Target, glutathione S-transferase GST-4.5: MLTLYLAPGSSSMAAHIALHEVGSAFEARPLSFRRRENRTPEYLALNPEGKVPTLLIDGRPLTEVAAILFYLARSYPGAGLLPQDAEGEAQAVSWMSFAAATLHPARRQGLEHAAAVYGMADRRMAGRSWVLTSYSIADIHLFRLFWRLNTSLRPPTGIFPNLTAHYDRMLARPAVQRTIEAEAAIGYELPA

Starting design, a 64-residue minibinder: MTFEERIYKSLNPEDQKVFIEMMKLLEEIGDADKALKKVYKLMSNRSPEARKKLEDVILEIEMP

The site on the target included a set of arginines (R34, R36, R39, R107, R108, R144, R148), the loop residue F33 and the C-terminal stretch from E189 to A192. The starting binder approached it mainly with helix 4, helped by helices 1 and 3. All structures and effects described here are a model's predictions, plausible but untested by experiment.

## Variant 1

The edit was E to L at position 60, in helix 4. The glutamate had formed salt bridges with the target's R107 and R148 and rested against R108. Predicted binding was essentially unchanged, and the start remained the baseline. Leucine kept only the R108 contact, while binder M63 reached the target's L190. New nonpolar contact may have offset the lost charge pairing.

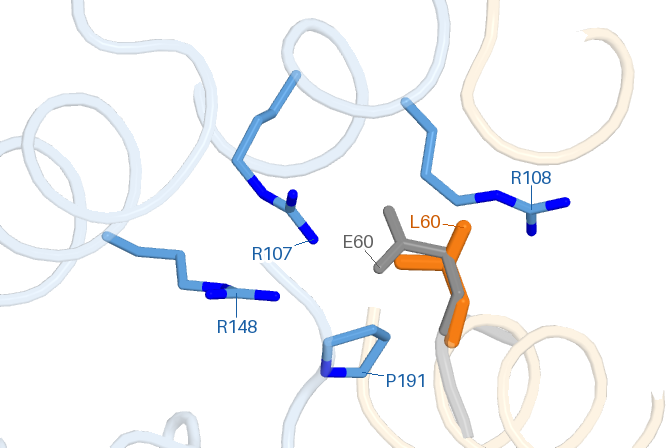
E to L at position 60 near target R107, R108 and R148, with the old side chain gray, the new one orange and target residues blue. Only one of the repeated predictions is pictured each time, with dashes for its possible hydrogen bonds; some don't hold up in repeat predictions, and the text doesn't count them.

## Variant 2

This variant combined R to K at position 6 with E to P at position 62. Binder R6 had hydrogen-bonded to the backbone of the target's A192; E62 had touched F33 and hydrogen-bonded to N38. The pair came out far behind in the prediction and was dropped. The model could not place the binder reliably. Proline may have disrupted helix 4, though the lysine's share is unknown.

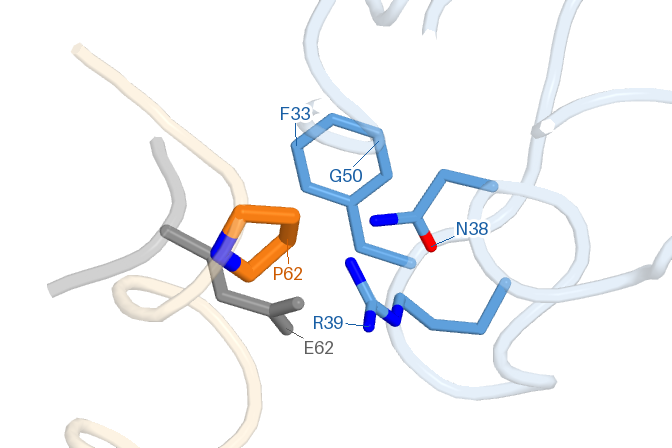
E to P at position 62, with target F33, N38 and R39.

## Variant 3

The edits were M to L at position 1 and E to K at position 55, where the old residues had only grazed the target's G110 and R34, respectively. The result was a poorer predicted binder and was discarded. Neither new residue held a stable contact, and binder E62 lost its hydrogen bond to the target's N38. Lysine near R34 may have been repelled, but it was not tested alone.

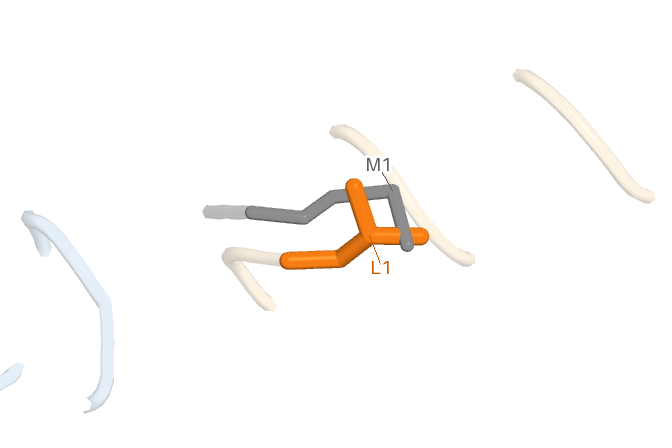
M to L at position 1, with no target residue near enough to draw.

## Variant 4

The edit was M to L at position 63, near the end of helix 4, where methionine had lain against the target's S10 and F33. It was expected to enhance affinity and became the baseline. Leucine sat between the target's F33 and L190, and binder I61 gained contact with R108. The less flexible leucine probably fitted this nonpolar spot better.

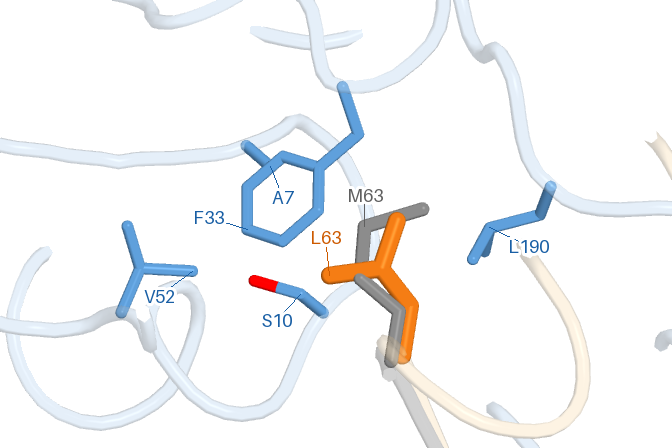
M to L at position 63, with target S10, F33 and L190.

## Variant 5

F to V at position 3 was paired with D to V at position 56. Both old residues had touched the target's P191, and the aspartate had also formed a salt bridge with R34. Predicted binding was greatly reduced, so neither edit was kept. Binder V3 merely brushed the target's S152, while V56 kept P191 but lost R34. Lost bulk, lost charge or both could account for the drop.

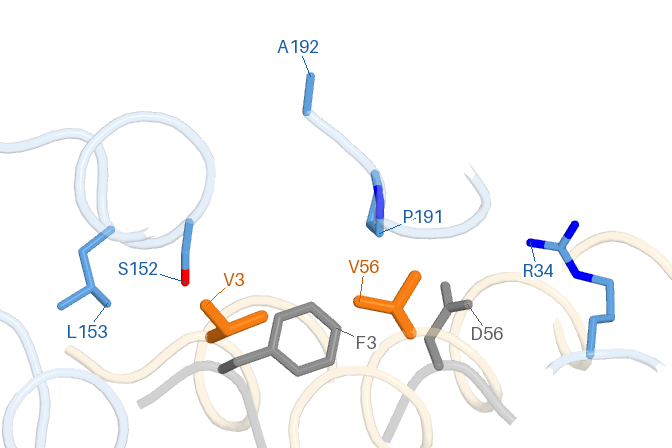
D to V at position 56 and F to V at position 3, with target R34, S152 and P191.

## Variant 6

The edit was L to R at position 59, whose leucine had nestled against the target's F33, R34 and P191. The variant came out behind in the prediction and was set aside. Arginine retained only F33, and binder D56 lost its salt bridge to the target's R34. A positive charge beside R34 probably unsettled this patch.

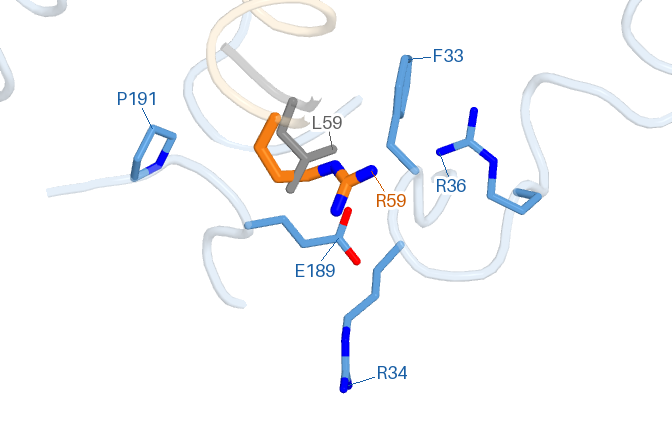
L to R at position 59, with target F33, R34 and P191.

## Variant 7

D to E at position 33, in helix 3, came with L to M at position 63. The aspartate had formed a salt bridge with the target's R39, and the leucine had contacted F33 and L190. Together the edits were expected to reduce affinity, and the baseline stood. Glutamate only skimmed the target's R39 and L44, while methionine touched A7, S10, F33 and L190. Despite that wider reach, variant 4 suggests the return to methionine contributed; the lost salt bridge may have too.

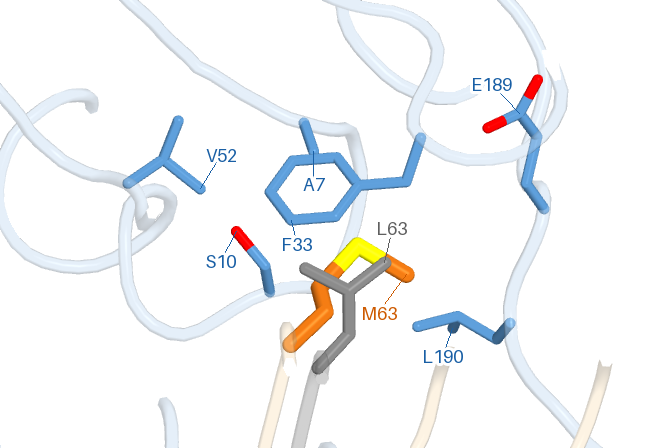
L to M at position 63, with target A7, S10, F33 and L190.

## Variant 8

The edits were L to I at position 59 and E to R at position 60. Leucine had touched the target's F33, R34 and P191, and glutamate had paired with R107 and R148. Predicted binding was reduced, and both were dropped. Isoleucine kept the same partners, but the new arginine lay close to the target's R107, R108 and R148. Charge repulsion was the likelier cause, although neither edit was isolated.

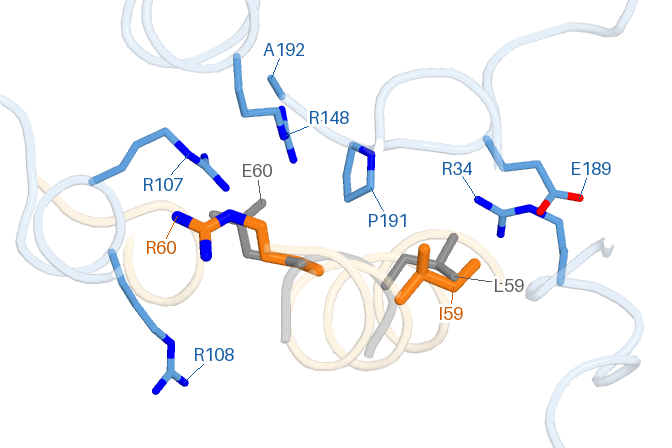
E to R at position 60 and L to I at position 59, with target R34, R107, R108 and R148.

## Variant 9

This variant carried E to D at position 60 and P to D at position 64, the binder's last residue. Glutamate had paired with the target's R107 and R148; proline had touched H104 and made a backbone hydrogen bond to R107. The design was a better predicted binder and became the baseline.

Binder D60 kept the salt bridges and added a backbone hydrogen bond to the target's R107 and contact with P191. Binder D64 formed a salt bridge with R107, leaned on R108 and hydrogen-bonded through its backbone to S11, H104 and R144. Binder L63 also gained a backbone hydrogen bond to R144. An acidic tail plausibly suited this basic region, but the credit belongs to the pair.

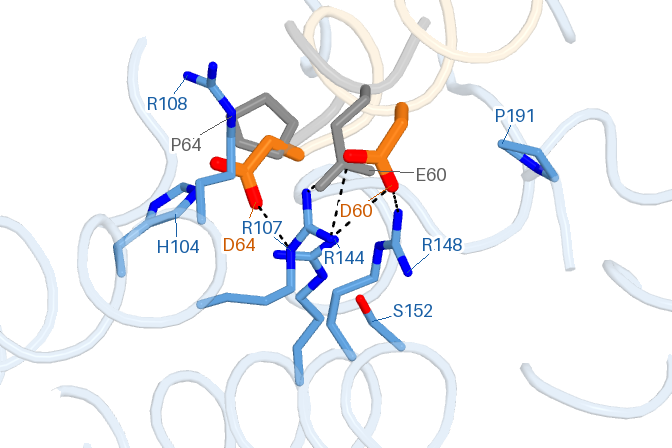
P to D at position 64 and E to D at position 60, with target H104, R107, R144 and R148.

## Variant 10

A to S at position 32 accompanied L to E at position 63. Alanine had scarcely reached the target's R39, whereas leucine had contacted S10, F33, E189 and L190, besides its bond to R144. The variant fell behind in the prediction and was not kept. Serine stayed marginal. Glutamate gained salt bridges with the target's R107, R144 and R148 but left F33, suggesting that extra charge pairs could not replace the nonpolar fit.

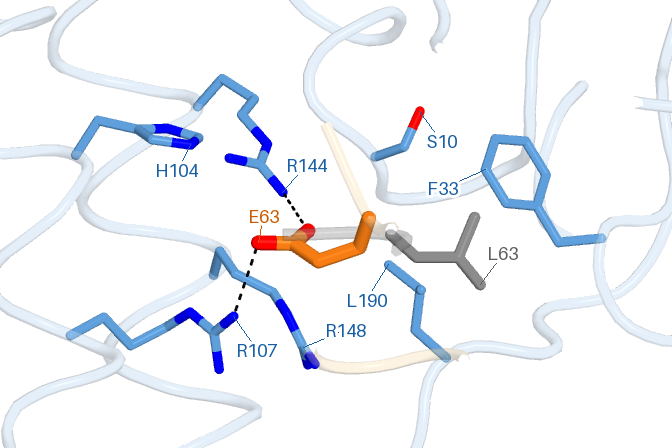
L to E at position 63, with target F33, R107, R144, R148 and L190.

## Variant 11

The edit was I to L at position 61, where isoleucine had rested on the target's R108. It was expected to reduce affinity and was discarded. Leucine still touched R108, but binder L63 lost its backbone hydrogen bond to the target's R144. The different branching may have shifted the end of the helix.

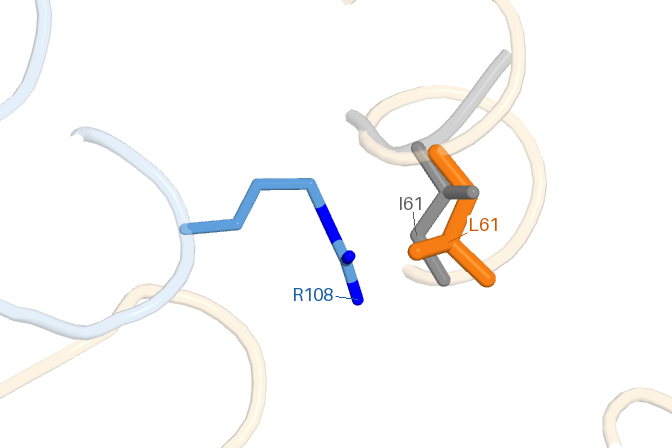
I to L at position 61, with target R108.

## Variant 12

The edit was L to M at position 59, where leucine now touched the target's F33 and R34. Predicted binding stayed about level, leaving the baseline in place. Methionine kept the same partners, so another nonpolar side chain of similar size seemed able to do the job.

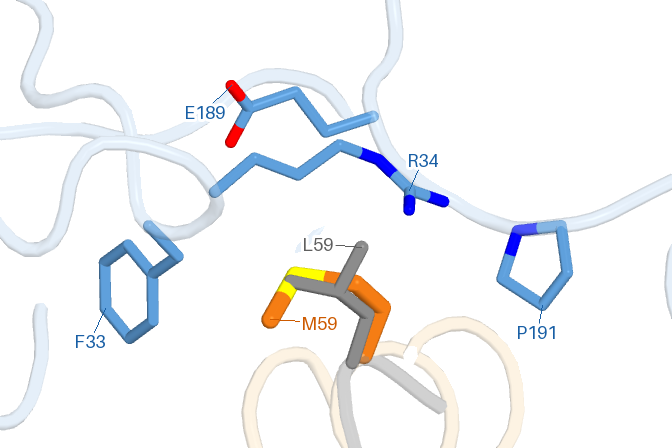
L to M at position 59, with target F33, R34 and P191.

## Variant 13

I to V at position 61 shortened the side chain lying against the target's R108. The variant came out roughly even in the prediction and was not adopted. Valine preserved that contact. Like isoleucine, it is nonpolar and branches next to the backbone, which may be why it was tolerated.

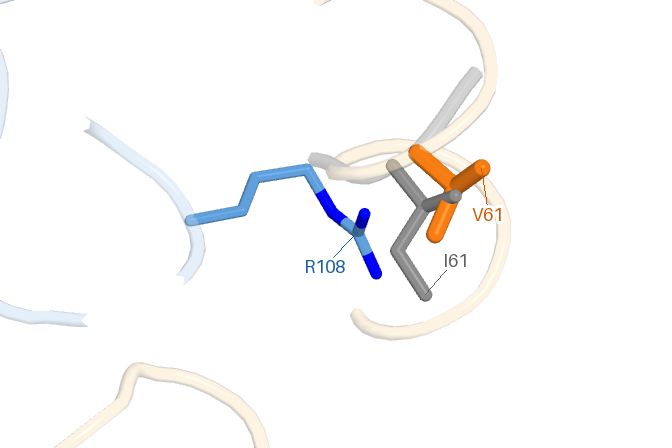
I to V at position 61, with target R108.

## Variant 14

The edit was F to I at position 3, in helix 1, where the ring had touched the target's P191 and A192. Predicted binding was improved, and this became the baseline. Isoleucine kept those partners and added S152. Binder R6 gained a hydrogen bond to the backbone of the target's S152, and binder E55 a salt bridge with R34. The smaller side chain may have let helix 1 settle more snugly.

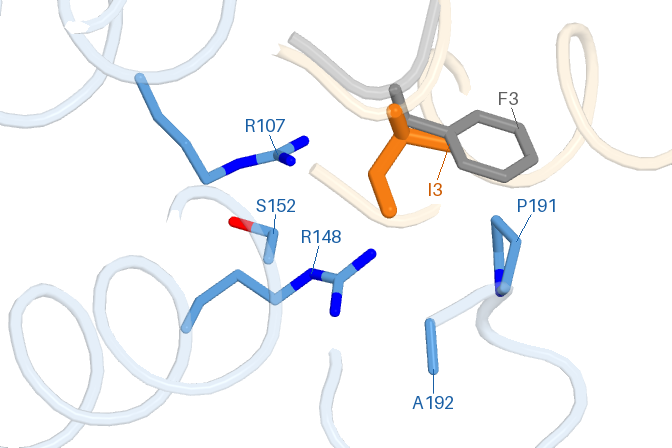
F to I at position 3, with target S152, P191 and A192.

## Variant 15

The edit was L to I at position 63. Leucine had contacted the target's S10, F33, E189 and L190 and made a backbone hydrogen bond to R144. This gave a poorer predicted binder, and leucine stayed. Isoleucine kept the side-chain contacts but lost the R144 bond, and binder I61 and D64 no longer leaned on the target's R108. Branching near the backbone probably repositioned the tail.

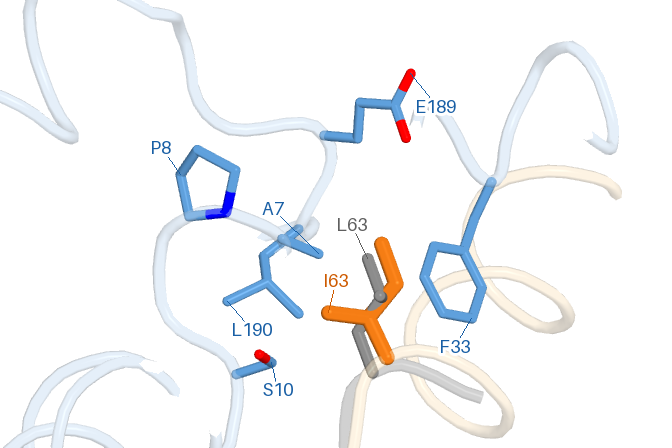
L to I at position 63, with target S10, F33, E189 and L190.

## Variant 16

A to M at position 32 lengthened a side chain that had hardly met the target's R39. Predicted binding was much the same, and the baseline held. Methionine did reach R39, but this peripheral contact apparently added little.

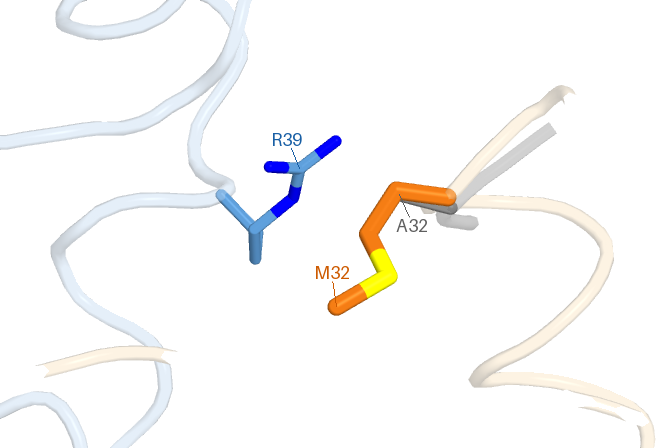
A to M at position 32, with target R39.

## Variant 17

The edit was I to T at position 61, again beside the target's R108. It was expected to reduce affinity and was dropped. Threonine kept the contact and added a hydrogen bond to R108. Since the similarly shaped valine was tolerated, the polar hydroxyl was the likely liability.

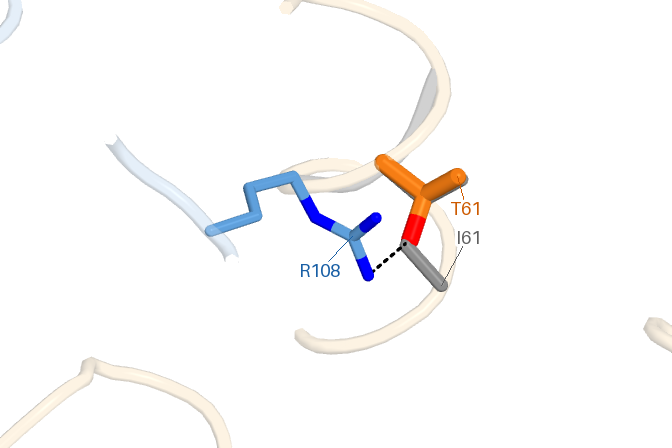
I to T at position 61, with target R108.

## Final design and what the target wants

The best design overall was variant 14: MTIEERIYKSLNPEDQKVFIEMMKLLEEIGDADKALKKVYKLMSNRSPEARKKLEDVILDIELD

It carried F to I at position 3, E to D at position 60, M to L at position 63 and P to D at position 64. It was a far better predicted binder than the start, with a confidently modelled interface.

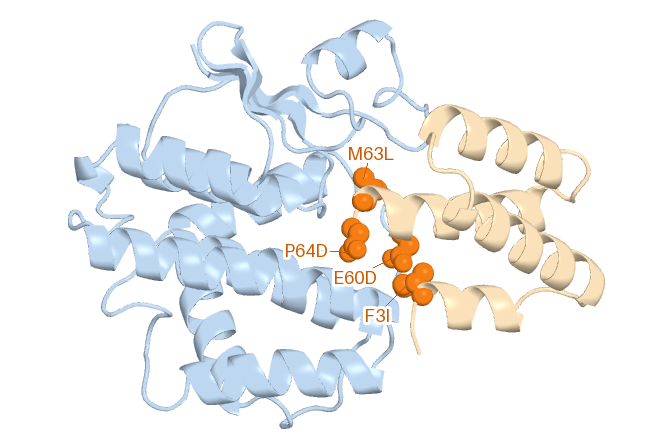
The final complex, with the target pale blue, the binder pale orange and side chains that differ from the start as orange spheres.

The predictions favored an interface carried by helix 4 and its tail, with acids facing the target's arginines: binder D60 and D64 at R107, D60 also at R148, and E55 and D56 at R34. Binder E4 and D33 added salt bridges to R108 and R39, while E62 touched F33 and N38.

Between the charges, the predictions favored nonpolar side chains of particular shapes: leucine at binder position 63 against the target's F33 and L190, leucine or methionine at 59, isoleucine or valine at 61, and isoleucine at 3 against S152, P191 and A192.

They argued against arginine at 59, leucine or threonine at 61, and methionine or isoleucine at 63. On the weaker evidence of paired edits, they also disfavored positive charge at 55 or 60, proline at 62, glutamate at 63, and valine at 3 and 56 together.